The target is a bacterial 3-keto-disaccharide hydrolase domain-containing protein.

Target sequence: MPGNRFGGSGRGLFLAGQREGQGEQNEGQPEHETSVGSRIRSGKRVDFALRHRIEWQFLLSAITVLLLARRIMKSAFLALAAALIPGTCVLADHHEFKTIYDGKDLSNIKTEGNWKIQEDGSLYLDPRPGERGWTRYGSYLWLKEDYKDFTIDFEYKHPKGGNSGLYFRIYDESDATAHGFEVQILDCFGKKKLGPHDLGGVIQTAGPLVNASKKPGEWNRMLVTLKDNKLTVVLNGKKVQDGLDLVAKKRPNKKLADKGKIAIQDHGQPFWVRNIKVKAH

Starting minibinder sequence: MSEEDKELVNEFKDQFIRIRKAQKATGDYSEEDFELQDRILMGMRDLMGDEDFSEFLKALRRI

Predicted structure:
Amino acid sequence: MPGNRFGGSGRGLFLAGQREGQGEQNEGQPEHETSVGSRIRSGKRVDFALRHRIEWQFLLSAITVLLLARRIMKSAFLALAAALIPGTCVLADHHEFKTIYDGKDLSNIKTEGNWKIQEDGSLYLDPRPGERGWTRYGSYLWLKEDYKDFTIDFEYKHPKGGNSGLYFRIYDESDATAHGFEVQILDCFGKKKLGPHDLGGVIQTAGPLVNASKKPGEWNRMLVTLKDNKLTVVLNGKKVQDGLDLVAKKRPNKKLADKGKIAIQDHGQPFWVRNIKVKAH
Amino acid sequence: MSEEDKELVNEFKDQFIRIRKAQKATGDYSEEDFELQDRILMGMRDLMGDEDFSEFLKALRRI
Repeated sequence: MPGNRFGGSGRGLFLAGQREGQGEQNEGQPEHETSVGSRIRSGKRVDFALRHRIEWQFLLSAITVLLLARRIMKSAFLALAAALIPGTCVLADHHEFKTIYDGKDLSNIKTEGNWKIQEDGSLYLDPRPGERGWTRYGSYLWLKEDYKDFTIDFEYKHPKGGNSGLYFRIYDESDATAHGFEVQILDCFGKKKLGPHDLGGVIQTAGPLVNASKKPGEWNRMLVTLKDNKLTVVLNGKKVQDGLDLVAKKRPNKKLADKGKIAIQDHGQPFWVRNIKVKAH
Repeated sequence: MSEEDKELVNEFKDQFIRIRKAQKATGDYSEEDFELQDRILMGMRDLMGDEDFSEFLKALRRI
């Protein structure tokens, strides 16, 4: 699943009422009768000179609030029961970490994305013009093997508003959004309440336990461990997921495949990774 | 999905496509427009099933 939708920038433009259950507009193209010379507001179309993006953002925010209100009203009759699921203790694991990327080459990575090795050894995503959004799955950093149980350990950095994600158990690379799971990477620095689509959340499954954000431009470290379908995520030394039972917590119609690919998302924004290592269990 | 949810999804689809067409026509790919599109897609993802949402994403590659 793509990592980010209405929370893409995560900052500054969000209304209060966070995670909005979160997830949400003519110049040279007068395709809309409502956009021609019209300055319409409030249930009417906004004037669509795209240079007035602040008005567009307010309209989109209002639509988001309306959608949240409608969903709250519809789900008012549901109650959820919490289940406690004991951890499973396993024997010592003899596998070792395999280097995926250490600054030298991409021999253990499959990607069509514009990822460039930097002099400092980081791998930089320089998005090509028009390559924005998360639906260019071929541009992700794909590990070449399938994994059942694993630990992946990597570092990342992003600018203000940065967005990516760690995909796992992907069983169809051409349609990763529908065919696997994602740990969100999103600039959430300063955000007070986080949901499943925010940093360290598991998309549509569980919000993070804490906000482990660092400031934009700082290096982060993420460890993602999946064992017996229980997910632990350590971000910057803090557990943001702690033995999350994917079988119990996933949407009922979501398939949890027995194995699949791991990838780091290209969301179409500048992004850096380094020191990527994985251990199969 | 309810009929209300279907109507909201269709409105989101229309808004997304309108922005995409303007981007292609002008070559202007501002960060603000991408943020708006991401918000729209997140709302659609919350309303739609994964398979229907994925079909919409695939269709976007043709426009």

Every structure and binding outcome here comes from computation rather than experiment.

## Variant 1: L41A

Following L41A, the complex shows impaired predicted binding. Neither this variant nor the starting design docks reliably, so there are no contacts to compare. Alanine removes most of a hydrophobic side chain from binder helix 2, which may cost useful packing surface. The starting design remains the baseline.

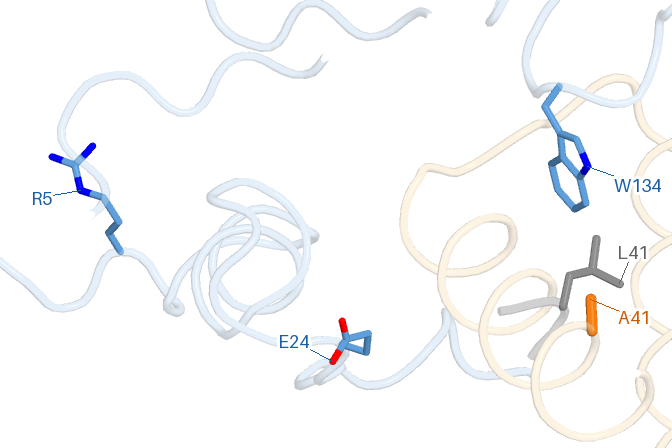
L41A, with the old side chain in gray, the new one in orange, and target Arg5, Glu24 and Trp134 in blue. Dashes in these pictures mark polar contacts in a single prediction; only those that persist from model to model count as bonds in the text.

## Variant 2: S2T

Swapping in S2T is expected to leave binding about the same. Threonine keeps the hydroxyl and adds a methyl group in the binder's N-terminal loop. The binder's placement stays uncertain, and the mutation is not kept.

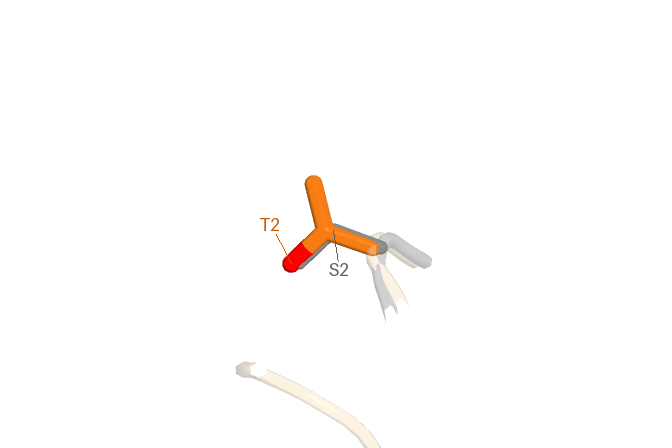
S2T, with the old binder laid onto the new pose and no target residue near enough to draw.

## Variant 3: D50F

The predicted effect of D50F on affinity is detrimental. A small acid in binder helix 3 becomes a bulky aromatic residue. Either the lost charge or the added bulk could matter, but without a dependable pose we cannot tell which. Asp50 stays.

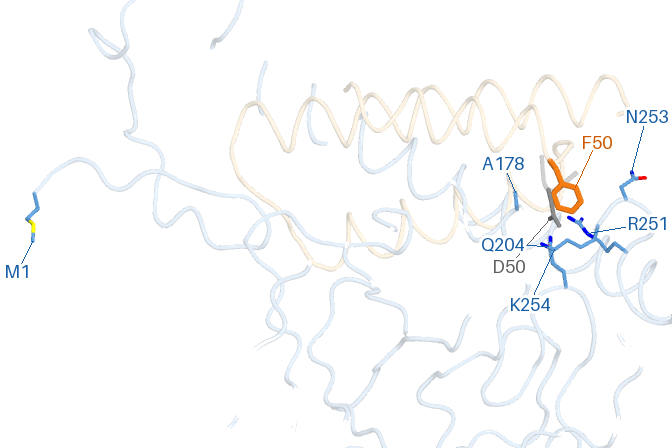
D50F, shown with target residues including Ala178, Arg251 and Lys254.

## Variant 4: S2K, E35L, R45K

For the variant combining S2K, E35L and R45K, modelled binding deteriorates. The binder gains a positive charge near its N terminus, while helix 2 trades an acid for a hydrophobic residue and stays positive at position 45. Docking is still unresolved, and no single mutation can be blamed. All three are dropped.

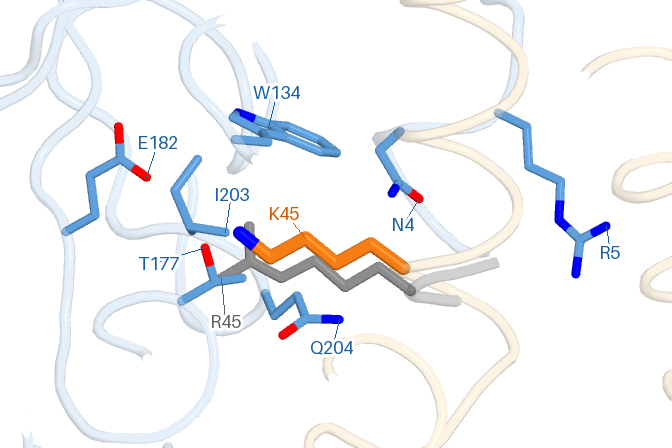
R45K, shown with target residues including Thr177, Glu182, Ile203 and Gln204.

## Variant 5: L8V, A25I, F53R

The computed outcome of L8V, A25I and F53R is a loss of binding. Binder helix 1 receives two β-branched residues, which favor helices less than those they replace, and helix 3 exchanges an aromatic ring for a charge. Any of these might unsettle the fold, though there is no trustworthy complex to inspect. The baseline stands.

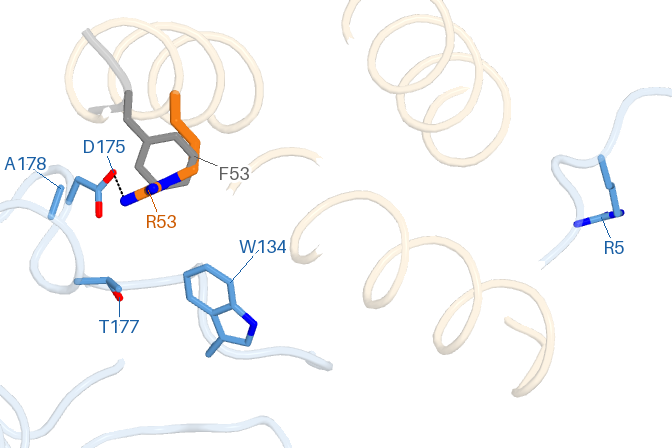
F53R, shown with target residues including Trp134, Asp175 and Thr177.

## Variant 6: D28W

The D28W variant is predicted to associate with the target about as readily as the baseline. Replacing an acid with a large indole in this binder loop leaves the pose undefined, and the ring apparently finds nothing useful to rest against. It is not carried forward.

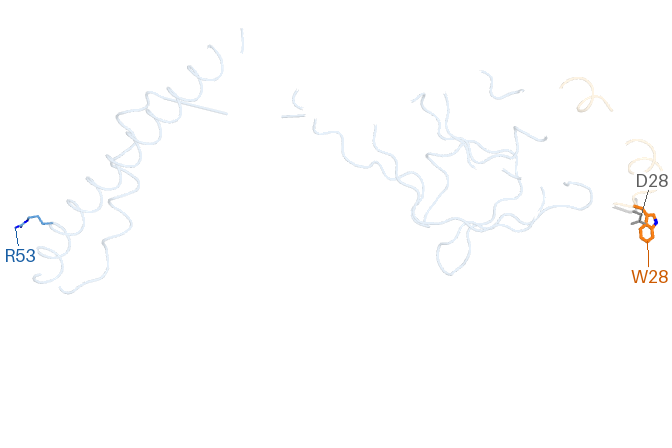
D28W, shown with target Arg53.

## Variant 7: R45Q

Following R45Q, predicted binding improves greatly, and the binder takes up a well-defined pose for the first time. Gln45, in binder helix 2, lies against target His197 and Gln204, while its backbone hydrogen-bonds to target Gln204 and Arg251.

The arginine had no reliable contacts to compare, but a shorter, neutral amide plausibly fits better than a long cation so near target Arg251. That would also fit lysine's failure to help in variant 4. This variant becomes the baseline.

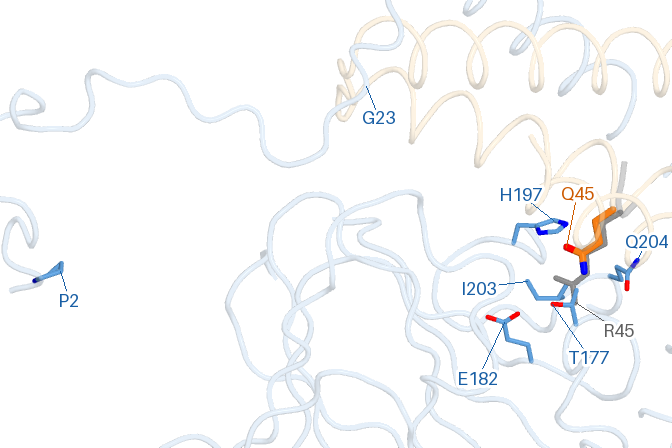
R45Q, shown with target residues including Glu182, His197, Ile203 and Gln204.

## Variant 8: Q37E

Swapping in Q37E is expected to make a far weaker binder. In the baseline, Gln37 of binder helix 2 rests on target Trp134; with glutamate, the complex loses its defined arrangement. The two side chains are nearly the same shape, so the likely cost is stripping water from a carboxylate beside the indole. Gln37 is retained.

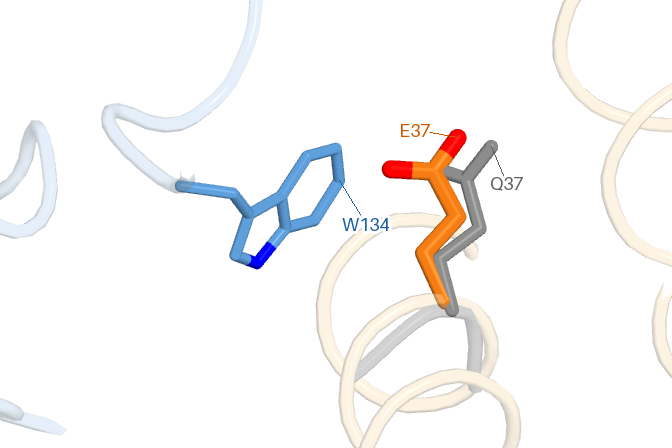
Q37E laid onto the earlier design's pose, with target Trp134.

## Variant 9: D28S, I40L, L41F

Together, D28S, I40L and L41F have a beneficial effect on predicted affinity. In binder helix 2, Leu41 touched target Trp134, whereas Phe41 reaches both Trp134 and Thr177. Binder Ile40 touched target Leu60, but Leu40 has no consistent partner, nor does loop position 28 before or after.

The pose shifts as well. Binder Phe34 now meets target Trp134, binder Asp38 hydrogen-bonds to target His267, and binder Asp46 lies against target His197. Binder Gln15, Asp33 and Leu36 let go of target Trp56, Arg53 and Leu60, respectively.

The broader ring at 41 is a tempting explanation, consistent with alanine's poor showing there, but no variant isolates it. All three mutations enter the baseline.

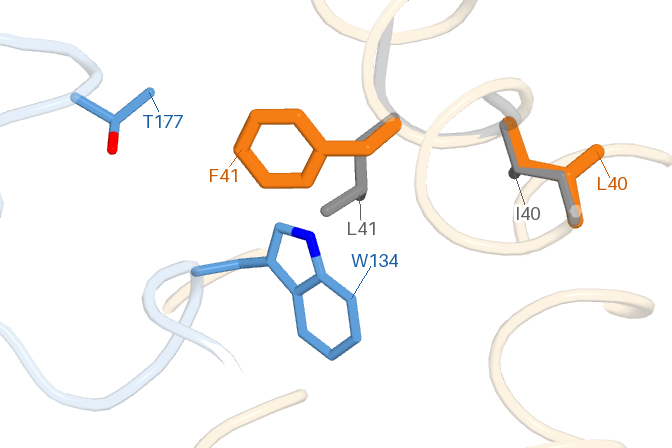
L41F and I40L, with the old binder laid onto the new pose beside target Trp134 and Thr177.

## Variant 10: Y29W, F53N, L60N

With Y29W, F53N and L60N, modelled binding deteriorates sharply. In the baseline, the binder's loop residue Tyr29 sits against target Gly130, while its helix 3 residues Phe53 and Leu60 cover target Thr177 and Thr135, respectively. The variant no longer docks convincingly. The asparagines may erode the helix's hydrophobic face, or tryptophan may crowd the target loop, but these effects cannot be separated. None of the mutations is kept.

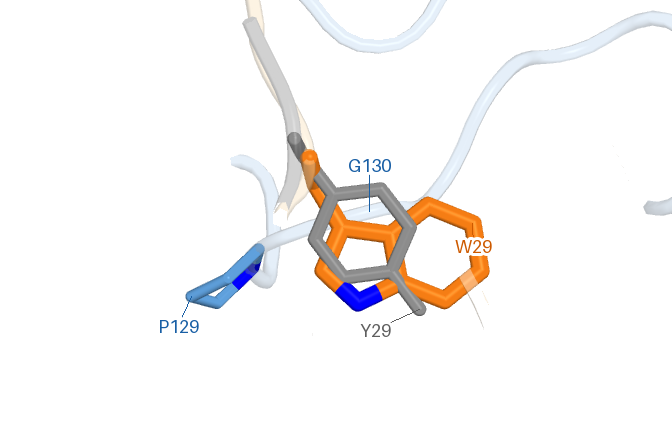
Y29W laid onto the earlier design's pose, with target Pro129 and Gly130.

## Variant 11: D50P

The computed outcome of D50P is weaker engagement of the target. Asp50, early in binder helix 3, forms a salt bridge with target Lys254, whereas proline touches target Asn253. The binder shifts, and its Arg61 gains a hydrogen bond to the backbone of target Ser174, which apparently does not repay the lost charge pair. The baseline keeps Asp50.

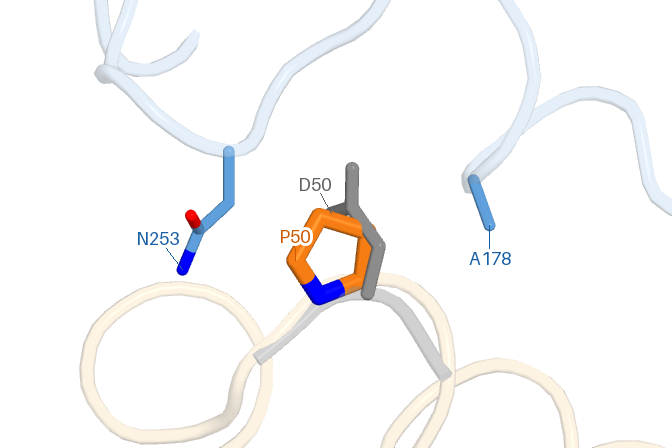
D50P, with the old binder laid onto the new pose beside target Ala178 and Asn253.

## Variant 12: S54N

The S54N variant is predicted to associate far less readily than the baseline. Ser54 in binder helix 3 hydrogen-bonds to target Asp175. Asparagine instead leans on target Ala178, and the binder adopts a different pose. An amide can also donate hydrogen bonds, so the trouble is probably size and geometry at a spot suited to a short hydroxyl. Ser54 stays.

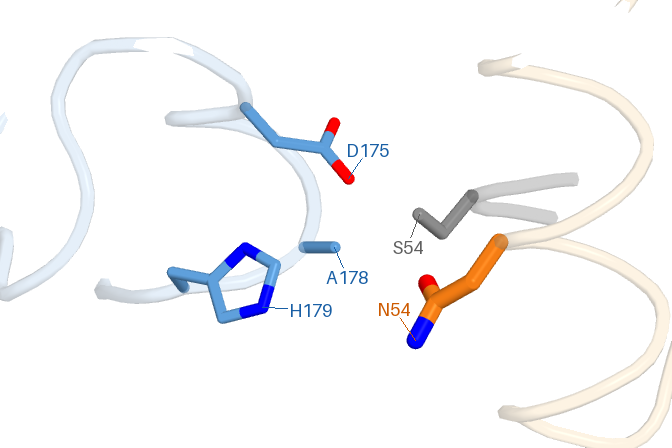
S54N, shown with target Asp175, Ala178 and His179.

## Variant 13: L57A

Following L57A, predicted binding is severely impaired. Leu57 in binder helix 3 presses against target Thr177, while alanine only grazes target Tyr137 and Asp175.

As the pose shifts, binder Phe41, Asp50 and Leu60 lose their respective contacts with target Thr177, Lys254 and Thr135. Binder Lys58 picks up target Asp175, and binder Arg61 bonds to the backbone of target Ser174. The leucine thus seems to seat the surrounding interface, and it is retained.

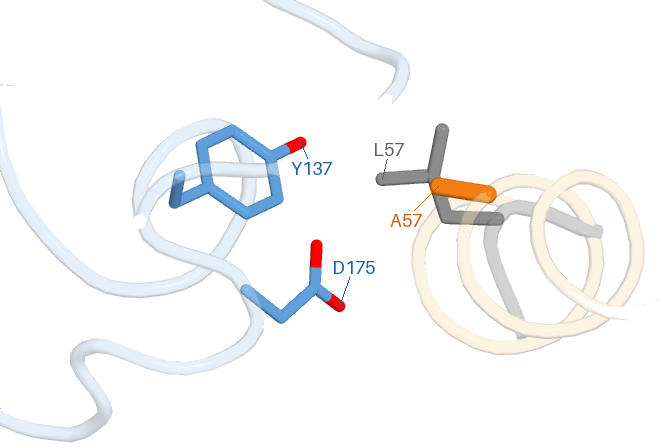
L57A, with the old binder laid onto the new pose beside target Tyr137 and Asp175.

## Variant 14: F16Y

Swapping in F16Y is expected to weaken binding greatly. Phe16 in binder helix 1 lies against target Trp134, and with tyrosine no reliable pose emerges. The only addition is a hydroxyl, which suggests a snug, nonpolar site lacking either room or a hydrogen-bond partner for it. The baseline is unchanged.

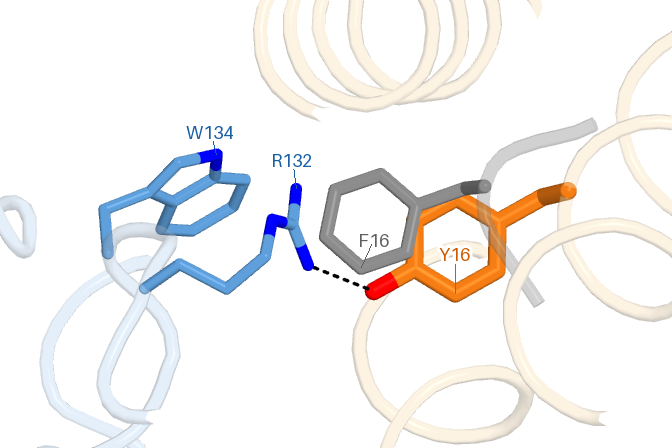
F16Y, shown with target Arg132 and Trp134.

## Variant 15: L60V

The predicted effect of L60V on affinity is beneficial. Near the end of binder helix 3, Leu60 touched target Thr135, whereas Val60 meets target Trp134 in a shifted pose. Binder Arg20 also settles against that tryptophan, and binder Arg61 hydrogen-bonds to its backbone. In exchange, binder Phe34 and Gln37 leave Trp134, and binder Asp38 loses its hydrogen bond to it.

A shorter side chain that is still hydrophobic may let the helices close around the indole more favorably. This variant becomes the baseline.

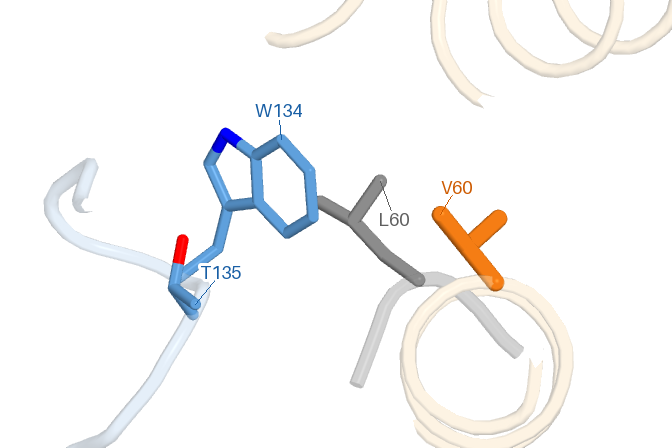
L60V, shown with target Trp134 and Thr135.

## Variant 16: E35A, Q45R, D50N

For the variant carrying E35A, Q45R and D50N, modelled binding falls steeply. Position 35 in binder helix 2 only brushes target Arg132 with either side chain. Binder Arg45 keeps glutamine's packing against target Ile203 and Gln204 and its backbone hydrogen bonds. It adds a salt bridge to target Glu182, and both touches target Thr177 and bonds to its backbone.

Binder Asn50 stays against target Ala178 and hydrogen-bonds to its backbone, but the salt bridge to target Lys254 is gone. The pose shifts, returning binder Gln37 to target Trp134.

With these gains, the contacts alone do not explain so large a loss. Earlier variants cast suspicion on both restoring Arg45 and removing Asp50, though neither is isolated here. All three mutations are dropped.

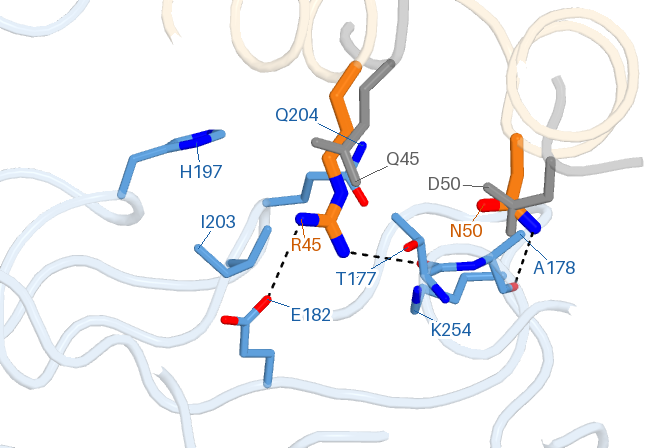
Q45R and D50N, shown with target residues including Thr177, Ala178, Glu182, Gln204 and Lys254.

## The best design

Variant 15 ranks best overall. It carries D28S, I40L, L41F, R45Q and L60V, has a confidently modelled interface, and is predicted to bind far better than the starting design.

Final sequence: MSEEDKELVNEFKDQFIRIRKAQKATGSYSEEDFELQDRLFMGMQDLMGDEDFSEFLKAVRRI

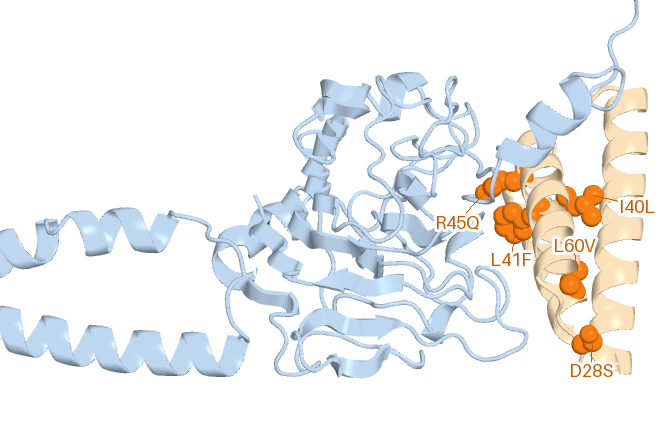
The final complex, with the target in pale blue, the binder in pale orange, and side chains that differ from the start as orange spheres.

## What this target wants

The site consists mostly of loops, and the predictions favor a close-fitting, largely hydrophobic surface over target Trp134 and Thr177. Binder Phe41 and Leu57 span both residues. The binder's Phe16, Arg20 and Val60 further enclose the tryptophan, and its Phe53 covers the threonine. Size matters locally, with leucine preferred over alanine at 57 but valine over leucine at 60.

Around that core, the predictions favor a neutral glutamine at binder position 45 against target Ile203 and Gln204, an aspartate at 50 for target Lys254, and a small hydroxyl at 54 for target Asp175. In the final model, binder Glu31 and Asp38 also pair with target Arg132, and binder Met42 and Asp46 meet target His197, though no variant tests those positions.

On the binder, the predictions argue against arginine at 45, a ring hydroxyl at 16, a larger amide at 54, alanine at 41 or 57, and losing the acid at 50. They also disfavor a carboxylate at 37, at least where it faces target Trp134. Extra hydrogen bonds and salt bridges do not by themselves signal better predicted binding.